# Reading a nanobody interface with Elongin-B

The target is Elongin-B.

Target sequence: MDVFLMIRRHKTTIFTDAKESTTVYELKRIVEGILKRAPEDQRLYKDDLLLNDSKTLGDCGFTNQTARPQAPATVGLAFRLSDDSFEQLRIEPFSSPPELPDVMKPQDSGSTANEQAVQ

Starting nanobody, numbered sequentially along the chain: EVQLVESGGGVVQPGGSLRLSCAASGFTVSENVVYWYRQAAGIERELIAAIMRADHPQYVDSVKGRFTISRDNSENTMYLQMNSLRAEDTGLYYCATLIRISSDRYDFYWGQGTLVTVSS

Folding the sequences together gives this model.
């Protein structure tokens, strides 16, 4: 059965589909293809629950009824900061871009993990 | 060889419309998630829309209701219909796709981009 997902971190969103039988680890490989961060540097979450690499998305509660085409389910994403730590899970809604350059924020030359960064 | 070629960009007044095309080769648009991203001067590329397998479109809030993603499977081409354009929609528009290369590897491919300028 197909599941439809939003993988979200900070201002980053990835829309993707998968199967209920897809493992959490394979979903991390999809994220790696887009964001260029290895699976061992990722944590995936359903709500506040850290997901285990070996479980399927279906086992984690992502089903074709809860992860629907018109209402994709959210998967939280956090990246590793160091050998011993990961960032806190944080997801921000999208908003319209500012009309002015935002001099109080990093520009497109900022060094945060950038899901839209070109490969 | 995977290729994506965007076209249809141009100069338009605020409130106007444009239709972008993304011609694909080396993969099938109906079997892959295909995306539109944009990049305004001085900011990072941002996702704006996706069309998932079986024609399930998704949009970020800033374009929802104004932009429509679609595809023509017989031409292996994706489209972005942009209505009610605003100055902040100005930027370089890219189509992109994620391709499964092997059982445990995915690669992301971009087109060259097409420029959209919204100015009065």
């Amino acid at each position: 059965m197909d599941v439809f997902l939003m993988i979200r971190r900070h201002k980053t969103t990835i829309f993707t589909d998968a199967k209920e039988s897809t493992t959490v680890y394979e979903l991390k490989r999809i994220v790696e293809g887009i964001l260029k961060r290895a699976p061992e540097d990722q944590r995936l979450y359903k709500d506040d629950l850290l997901l285990n690499d070996s479980k399927t998305l279906g086992d984690c509660g992502f089903t074709n009824q809860t992860a629907r085409p018109q209402a994709p389910a959210t998967v939280g994403l956090a990246f590793r900061l160091s050998d011993d730590s990961f960032e806190q899970l944080r997801i921000e809604p999208f908003s319209s871009p500012p009309e002015l350059p935002d001099v109080m924020k990093p520009q497109d030359s900022g060094s945060t993990a950038n899901e839209q960064a070109v490969q | 060889e995977v290729q994506l070629v965007e076209s249809g960009g141009g100069v338009v007044q605020p409130g106007g419309s444009l239709r972008l095309s993304c011609a694909a080769s080396g993969f099938t648009v109906s079997e892959n998630v295909v995306y539109w991203y944009r990049q305004a001067a001085g900011i990072e590329r941002e996702l704006i829309a996706a069309i998932m397998r079986a024609d399930h479109p998704q949009y970020v809030d800033s374009v929802k209701g104004r932009f429509t993603i679609s595809r023509d499977n017989s031409e292996n081409t994706m489209y972005l219909q942009m209505n009610s354009l605003r100055a902040e929609d100005t930027g370089l528009y890219y189509c992109a796709t994620l391709i499964r290369i092997s059982s445990d590897r995915y690669d992301f491919y971009w087109g060259q981009g097409t420029l959209v300028t919204v100015s009065s």

Every structure and binding effect described here is predicted by computation, and none has been measured in a laboratory.

## CDR1 and CDR2

Problem: What does V33Y do, putting a large aromatic side chain in the binder's CDR1?

Solution: It brings a large predicted loss. Val33 only grazes target Phe15, Thr16 and Asp17, and with tyrosine there is no reliably modelled complex. Space beside this target strand may be limited. The starting design remains the template, the best design so far, on which each variant is built.

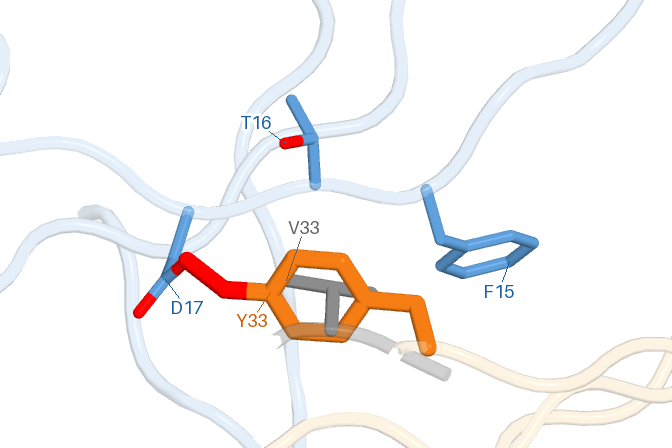
V33Y, with the old side chain in gray, the new one in orange, and target Phe15, Thr16 and Asp17 in blue. In every panel, a dashed line is a polar contact in that particular model; the text follows the consensus of the predictions, so the two can differ.

Problem: How does A50F, in CDR2, fare?

Solution: The predicted loss is again large. Ala50 rests its methyl group against target Phe15, whereas the variant cannot be placed with confidence. A whole ring probably does not fit the same space.

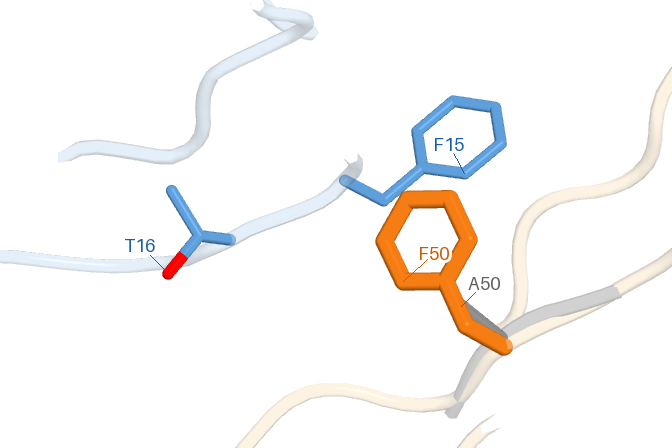
A50F overlaid on the template's pose, beside target Phe15 and Thr16.

Problem: What happens when H56Y exchanges one CDR2 ring for another?

Solution: This is a predicted gain, and the variant becomes the template. His56 lies against target Pro69; Tyr56 keeps that contact and also reaches target Gln70 as the pose shifts. Aromatic rings stack well on proline, and the larger one may cover this loop better.

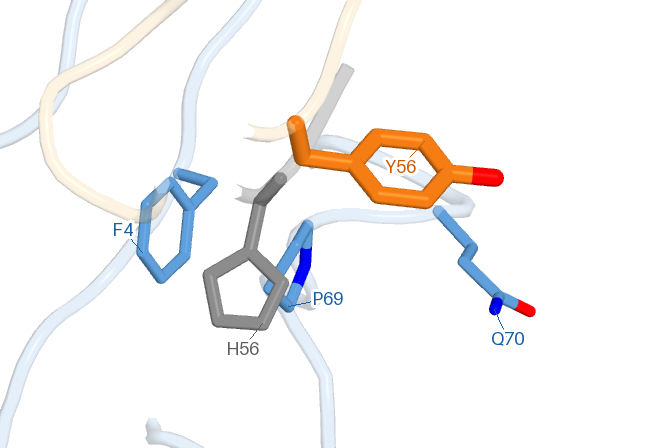
H56Y with target Phe4, Pro69 and Gln70.

## CDR3 and the middle of the interface

Problem: What comes of F108L, trading a CDR3 ring for a branched hydrocarbon?

Solution: A predicted gain follows, so the template now carries H56Y+F108L. Both side chains contact target Ile34, but the binder repositions and forms two salt bridges, from its Asp104 to target Arg29 and from its Asp107 to target Lys36. The smaller leucine may let CDR3 settle more favorably along the target helix.

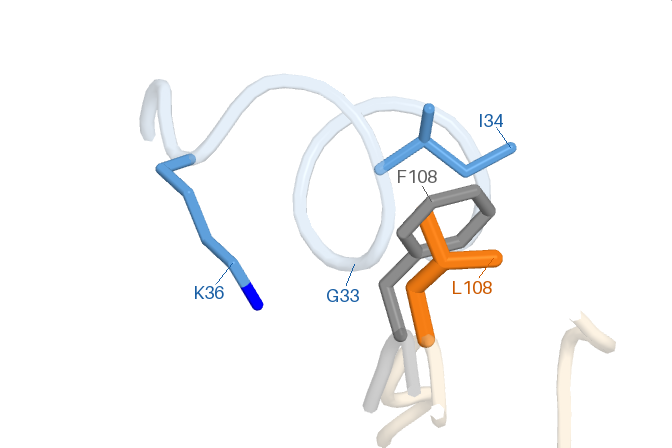
F108L near target Gly33, Ile34 and Lys36.

Problem: How does a similar trade, Y35I, play out in CDR1?

Solution: Here it causes a large predicted loss. Tyr35 presses against target Phe15 and hydrogen bonds to its backbone. Isoleucine offers neither a ring nor a polar tip, and no dependable pose emerges. This variant alone cannot say which feature matters more.

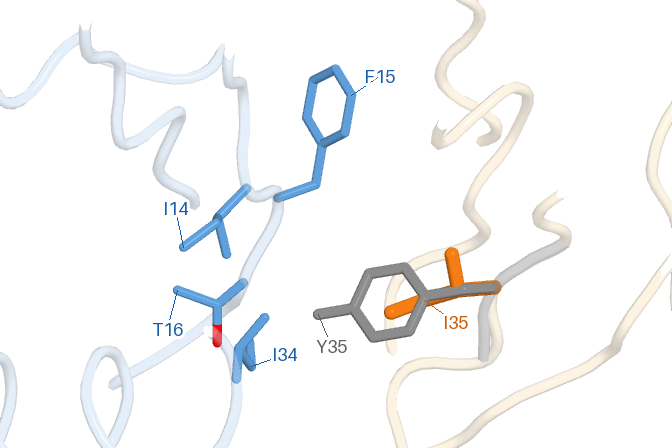
Y35I overlaid on the template's pose, with target Ile14, Phe15, Thr16 and Ile34.

Problem: What is the effect of shortening a CDR2 side chain with Q58V?

Solution: The result is a predicted loss. Gln58 touches target Phe15 and Pro72 while hydrogen bonding to the backbone of target Pro69. Valine retains only the Phe15 contact, suggesting that glutamine's reach, its amide or both are useful.

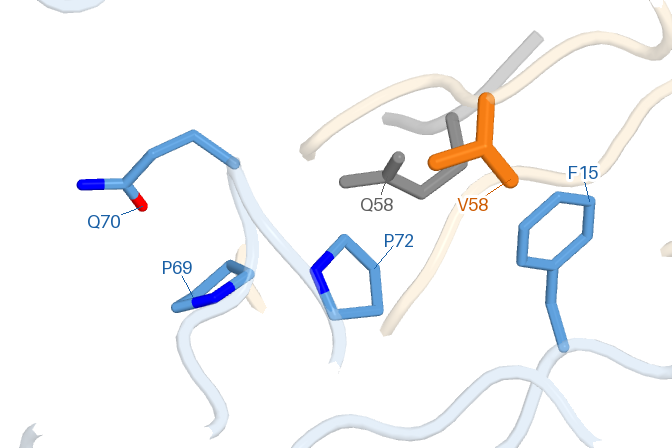
Q58V among target Phe15, Pro69, Gln70 and Pro72.

Problem: Does removing a CDR3 charge with R105M matter?

Solution: Predicted binding is essentially unchanged, and the template keeps arginine. Binder Arg105 sits near target Arg29, another positive charge. Methionine removes that pairing and the pose moves, but it finds no lasting contact of its own. The apparent repulsion probably costs little.

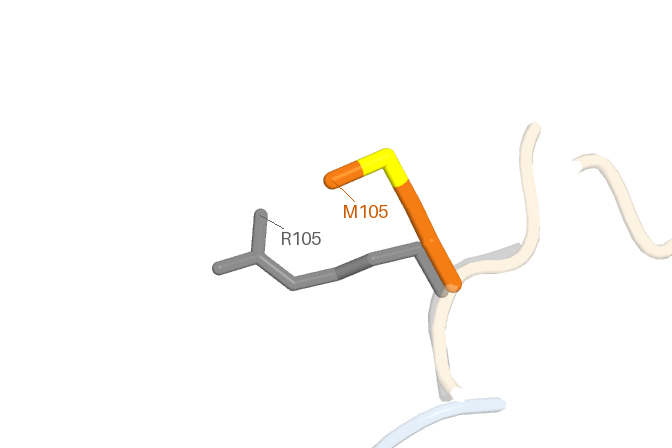
R105M, with the earlier binder overlaid on the new pose and no target residue close enough to draw.

## Along the target's strands and proline loop

Problem: What if Y56F takes the hydroxyl off this CDR2 ring?

Solution: The prediction hardly moves, so Tyr56 stays. Phenylalanine meets target Pro69 and Gln70 just as tyrosine does. That suggests the earlier gain over histidine comes from the ring and owes little to the hydroxyl.

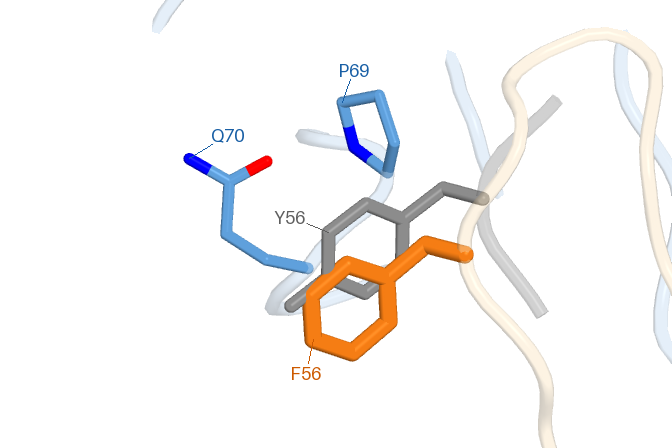
Y56F beside target Pro69 and Gln70.

Problem: How does Q58T, a short but polar replacement in CDR2, compare with the template?

Solution: It gives a predicted loss. Threonine keeps glutamine's contact with target Phe15 but gives up target Pro72 and the bond to the Pro69 backbone. The pose also shifts, and binder Met52 parts from Phe15. Polarity seems insufficient without the length to deliver it.

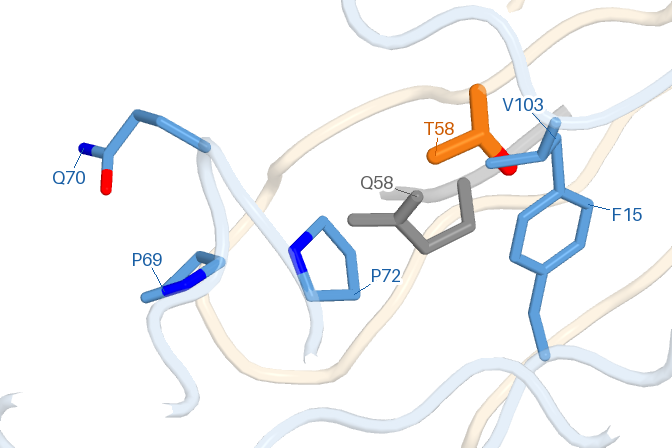
Q58T with target Phe15, Pro69, Gln70, Pro72 and Val103.

Problem: What does R53K do, swapping one positive CDR2 residue for another?

Solution: Neither gain nor loss is predicted, and Arg53 is retained. Arginine forms salt bridges with target Asp2 and Asp17, and lysine keeps only the first. Both lie against Asp17, hydrogen bond to it through their own backbone, and sit near target Lys19. With those features preserved, the Asp17 salt bridge looks dispensable.

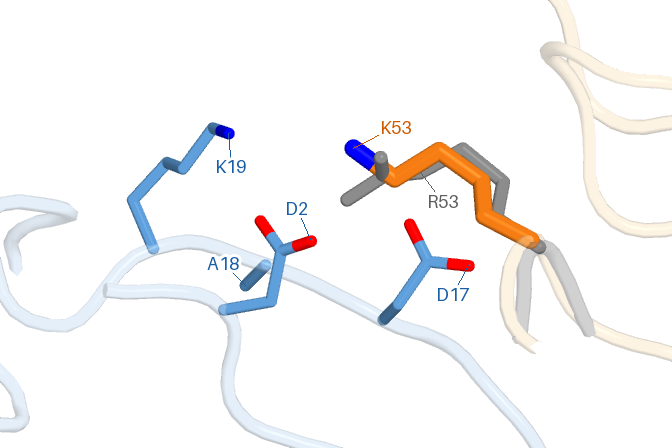
R53K near target Asp2, Asp17, Ala18 and Lys19.

Problem: What follows from Y35F, which removes only a hydroxyl in CDR1?

Solution: This mutation produces a large predicted loss. Phenylalanine preserves the ring but cannot make tyrosine's hydrogen bond to the backbone of target Phe15, and the complex no longer has a convincing pose. The same deletion is neutral at binder position 56, so a hydroxyl's value seems to depend on its having a partner.

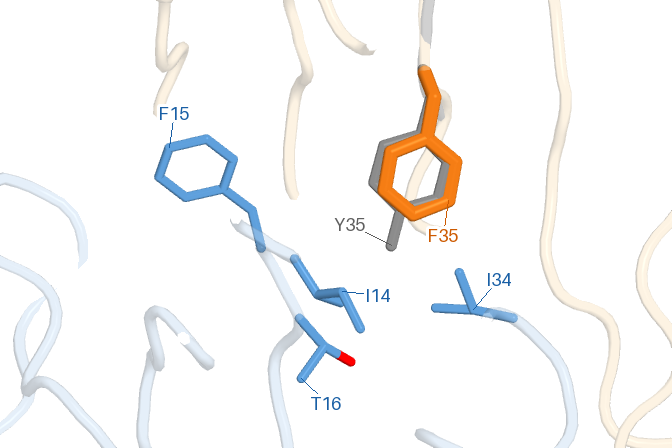
Y35F overlaid on the template's pose, beside target Ile14, Phe15, Thr16 and Ile34.

Problem: And Y35W, with a double ring at that CDR1 position?

Solution: The variant shows a predicted loss, though a milder one than Y35I or Y35F. Tryptophan keeps the bond to the target Phe15 backbone, but leans on target Ile34 instead of Phe15. The bridge from binder Asp107 to target Lys36 also disappears. Together, the three replacements suggest that a hydrogen bond donor matters most here, and that tyrosine's shape fits best.

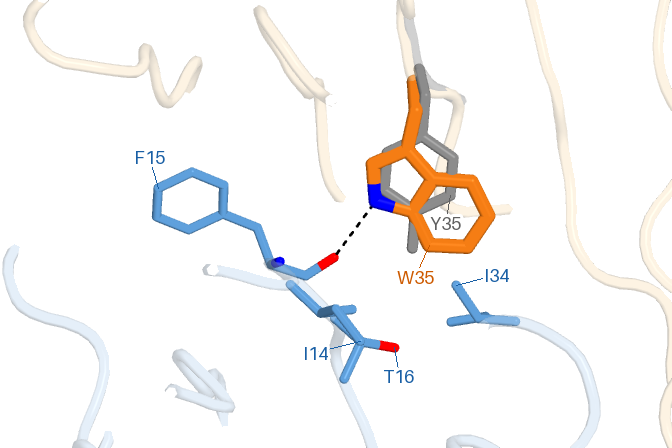
Y35W with target Ile14, Phe15, Thr16 and Ile34.

Problem: How does M52W fare, replacing a flexible CDR2 side chain with a broad, rigid one?

Solution: It comes out as a predicted loss. Met52 spans target Phe4, Phe15, Thr16 and Asp17. Tryptophan leaves Asp17, adds target Pro69 and Pro72, and bonds to the Pro69 backbone, while binder Leu47 picks up target Thr13. However, binder Arg53 loses its packing and backbone hydrogen bond with Asp17, which may outweigh the additions.

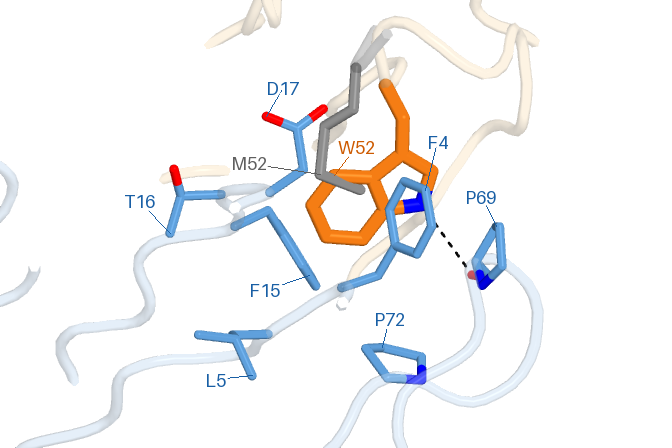
M52W amid target Phe4, Phe15, Thr16, Asp17, Pro69 and Pro72.

Problem: What about Q58I in CDR2, a hydrocarbon one carbon larger than valine?

Solution: A loss is predicted here too. Isoleucine preserves glutamine's contacts with target Phe15 and Pro72, yet cannot bond to the target Pro69 backbone. All three replacements lack that bond, making it the likeliest reason glutamine is preferred.

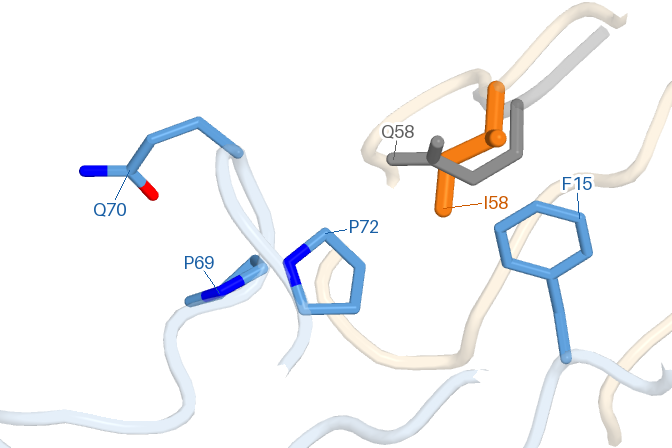
Q58I beside target Phe15, Pro69, Gln70 and Pro72.

Problem: How does the CDR1 mutation V33Y behave now that the template carries H56Y+F108L?

Solution: Once more the predicted loss is large. Where valine just brushes target Phe15, tyrosine now lies along target Phe15, Thr16 and Asp17, hydrogen bonding to the last two. Meanwhile binder Arg53 loses its packing and backbone bond with Asp17, and binder Asp104 loses its bridge to target Arg29. As with M52W, added bulk appears to displace more valuable interactions.

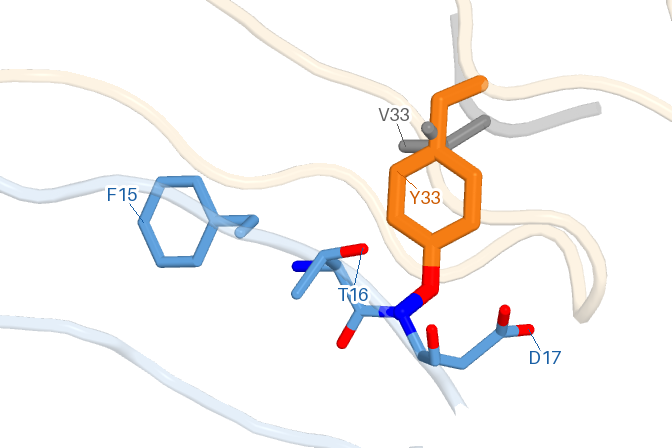
V33Y against target Phe15, Thr16 and Asp17.

## The CDR2 turn

Problem: What happens when D55G removes an acidic side chain from CDR2?

Solution: The variant earns a predicted gain and becomes the template. Neither residue consistently touches the target, so direct contacts do not explain it. As the pose shifts, binder Leu47 meets target Thr13, and binder Tyr56 takes over from Ala54 against target Phe4. Binder Arg53 loses its bridge to target Asp2 but also moves away from the positive target Lys19. Glycine's backbone freedom may help the loop rearrange.

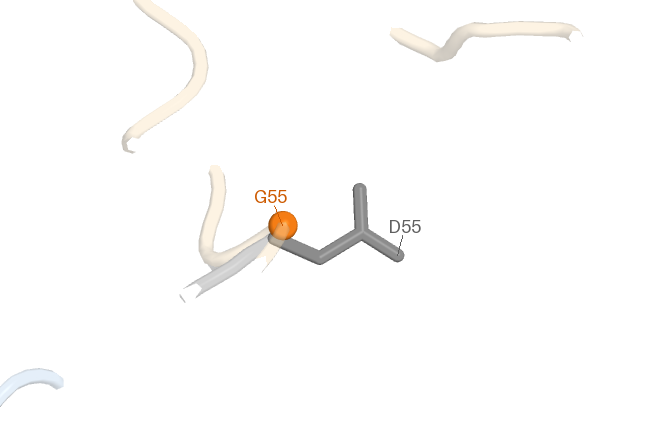
D55G, with the earlier binder overlaid on the new pose and no target residue near enough to show.

Problem: Does enlarging the neighboring CDR2 ring with Y56W make a difference?

Solution: Predicted binding stays level, and the template keeps tyrosine. Tryptophan holds the same contacts with target Phe4 and Pro69 and adds target Gln70. A tyrosine-sized ring seems to supply all the useful surface already.

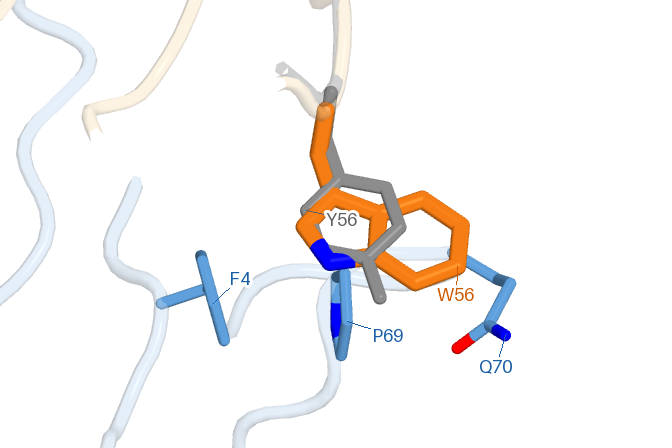
Y56W with target Phe4, Pro69 and Gln70.

## The whole interface

The best design in the series is D55G+H56Y+F108L, a large predicted gain over the start, with a confidently modelled interface.

Final sequence: EVQLVESGGGVVQPGGSLRLSCAASGFTVSENVVYWYRQAAGIERELIAAIMRAGYPQYVDSVKGRFTISRDNSENTMYLQMNSLRAEDTGLYYCATLIRISSDRYDLYWGQGTLVTVSS

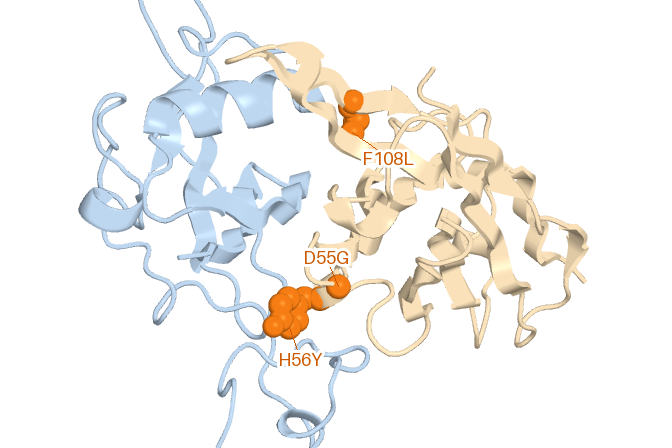
The final complex, with Elongin-B in pale blue, the binder in pale orange and the side chains that differ from the start as orange spheres.

The predictions favor a binder that surrounds target Phe15 and hydrogen bonds to the nearby backbone. Binder position 35 does best with tyrosine, whose hydroxyl reaches the Phe15 backbone, and position 58 with glutamine, which reaches that of target Pro69. Binder positions 33 and 50 favor small side chains over aromatic ones, and 52 favors flexible methionine over tryptophan.

Around that center, the binder does equally well with arginine or lysine at 53, prefers glycine to aspartate at 55, and accepts tyrosine, phenylalanine or tryptophan at 56. Along the target helix, leucine at binder position 108 is favored over phenylalanine. In the final model, binder Leu98 and Tyr106 also cover that helix, while binder Arg100, Asp104 and Asp107 pair with target Glu26, Arg29 and Lys36, respectively, although no variant tests these residues directly.

The predictions argue against removing the hydrogen bonding groups at binder positions 35 and 58, and against large rings at 33, 50 and 52, even where such a ring makes new contacts.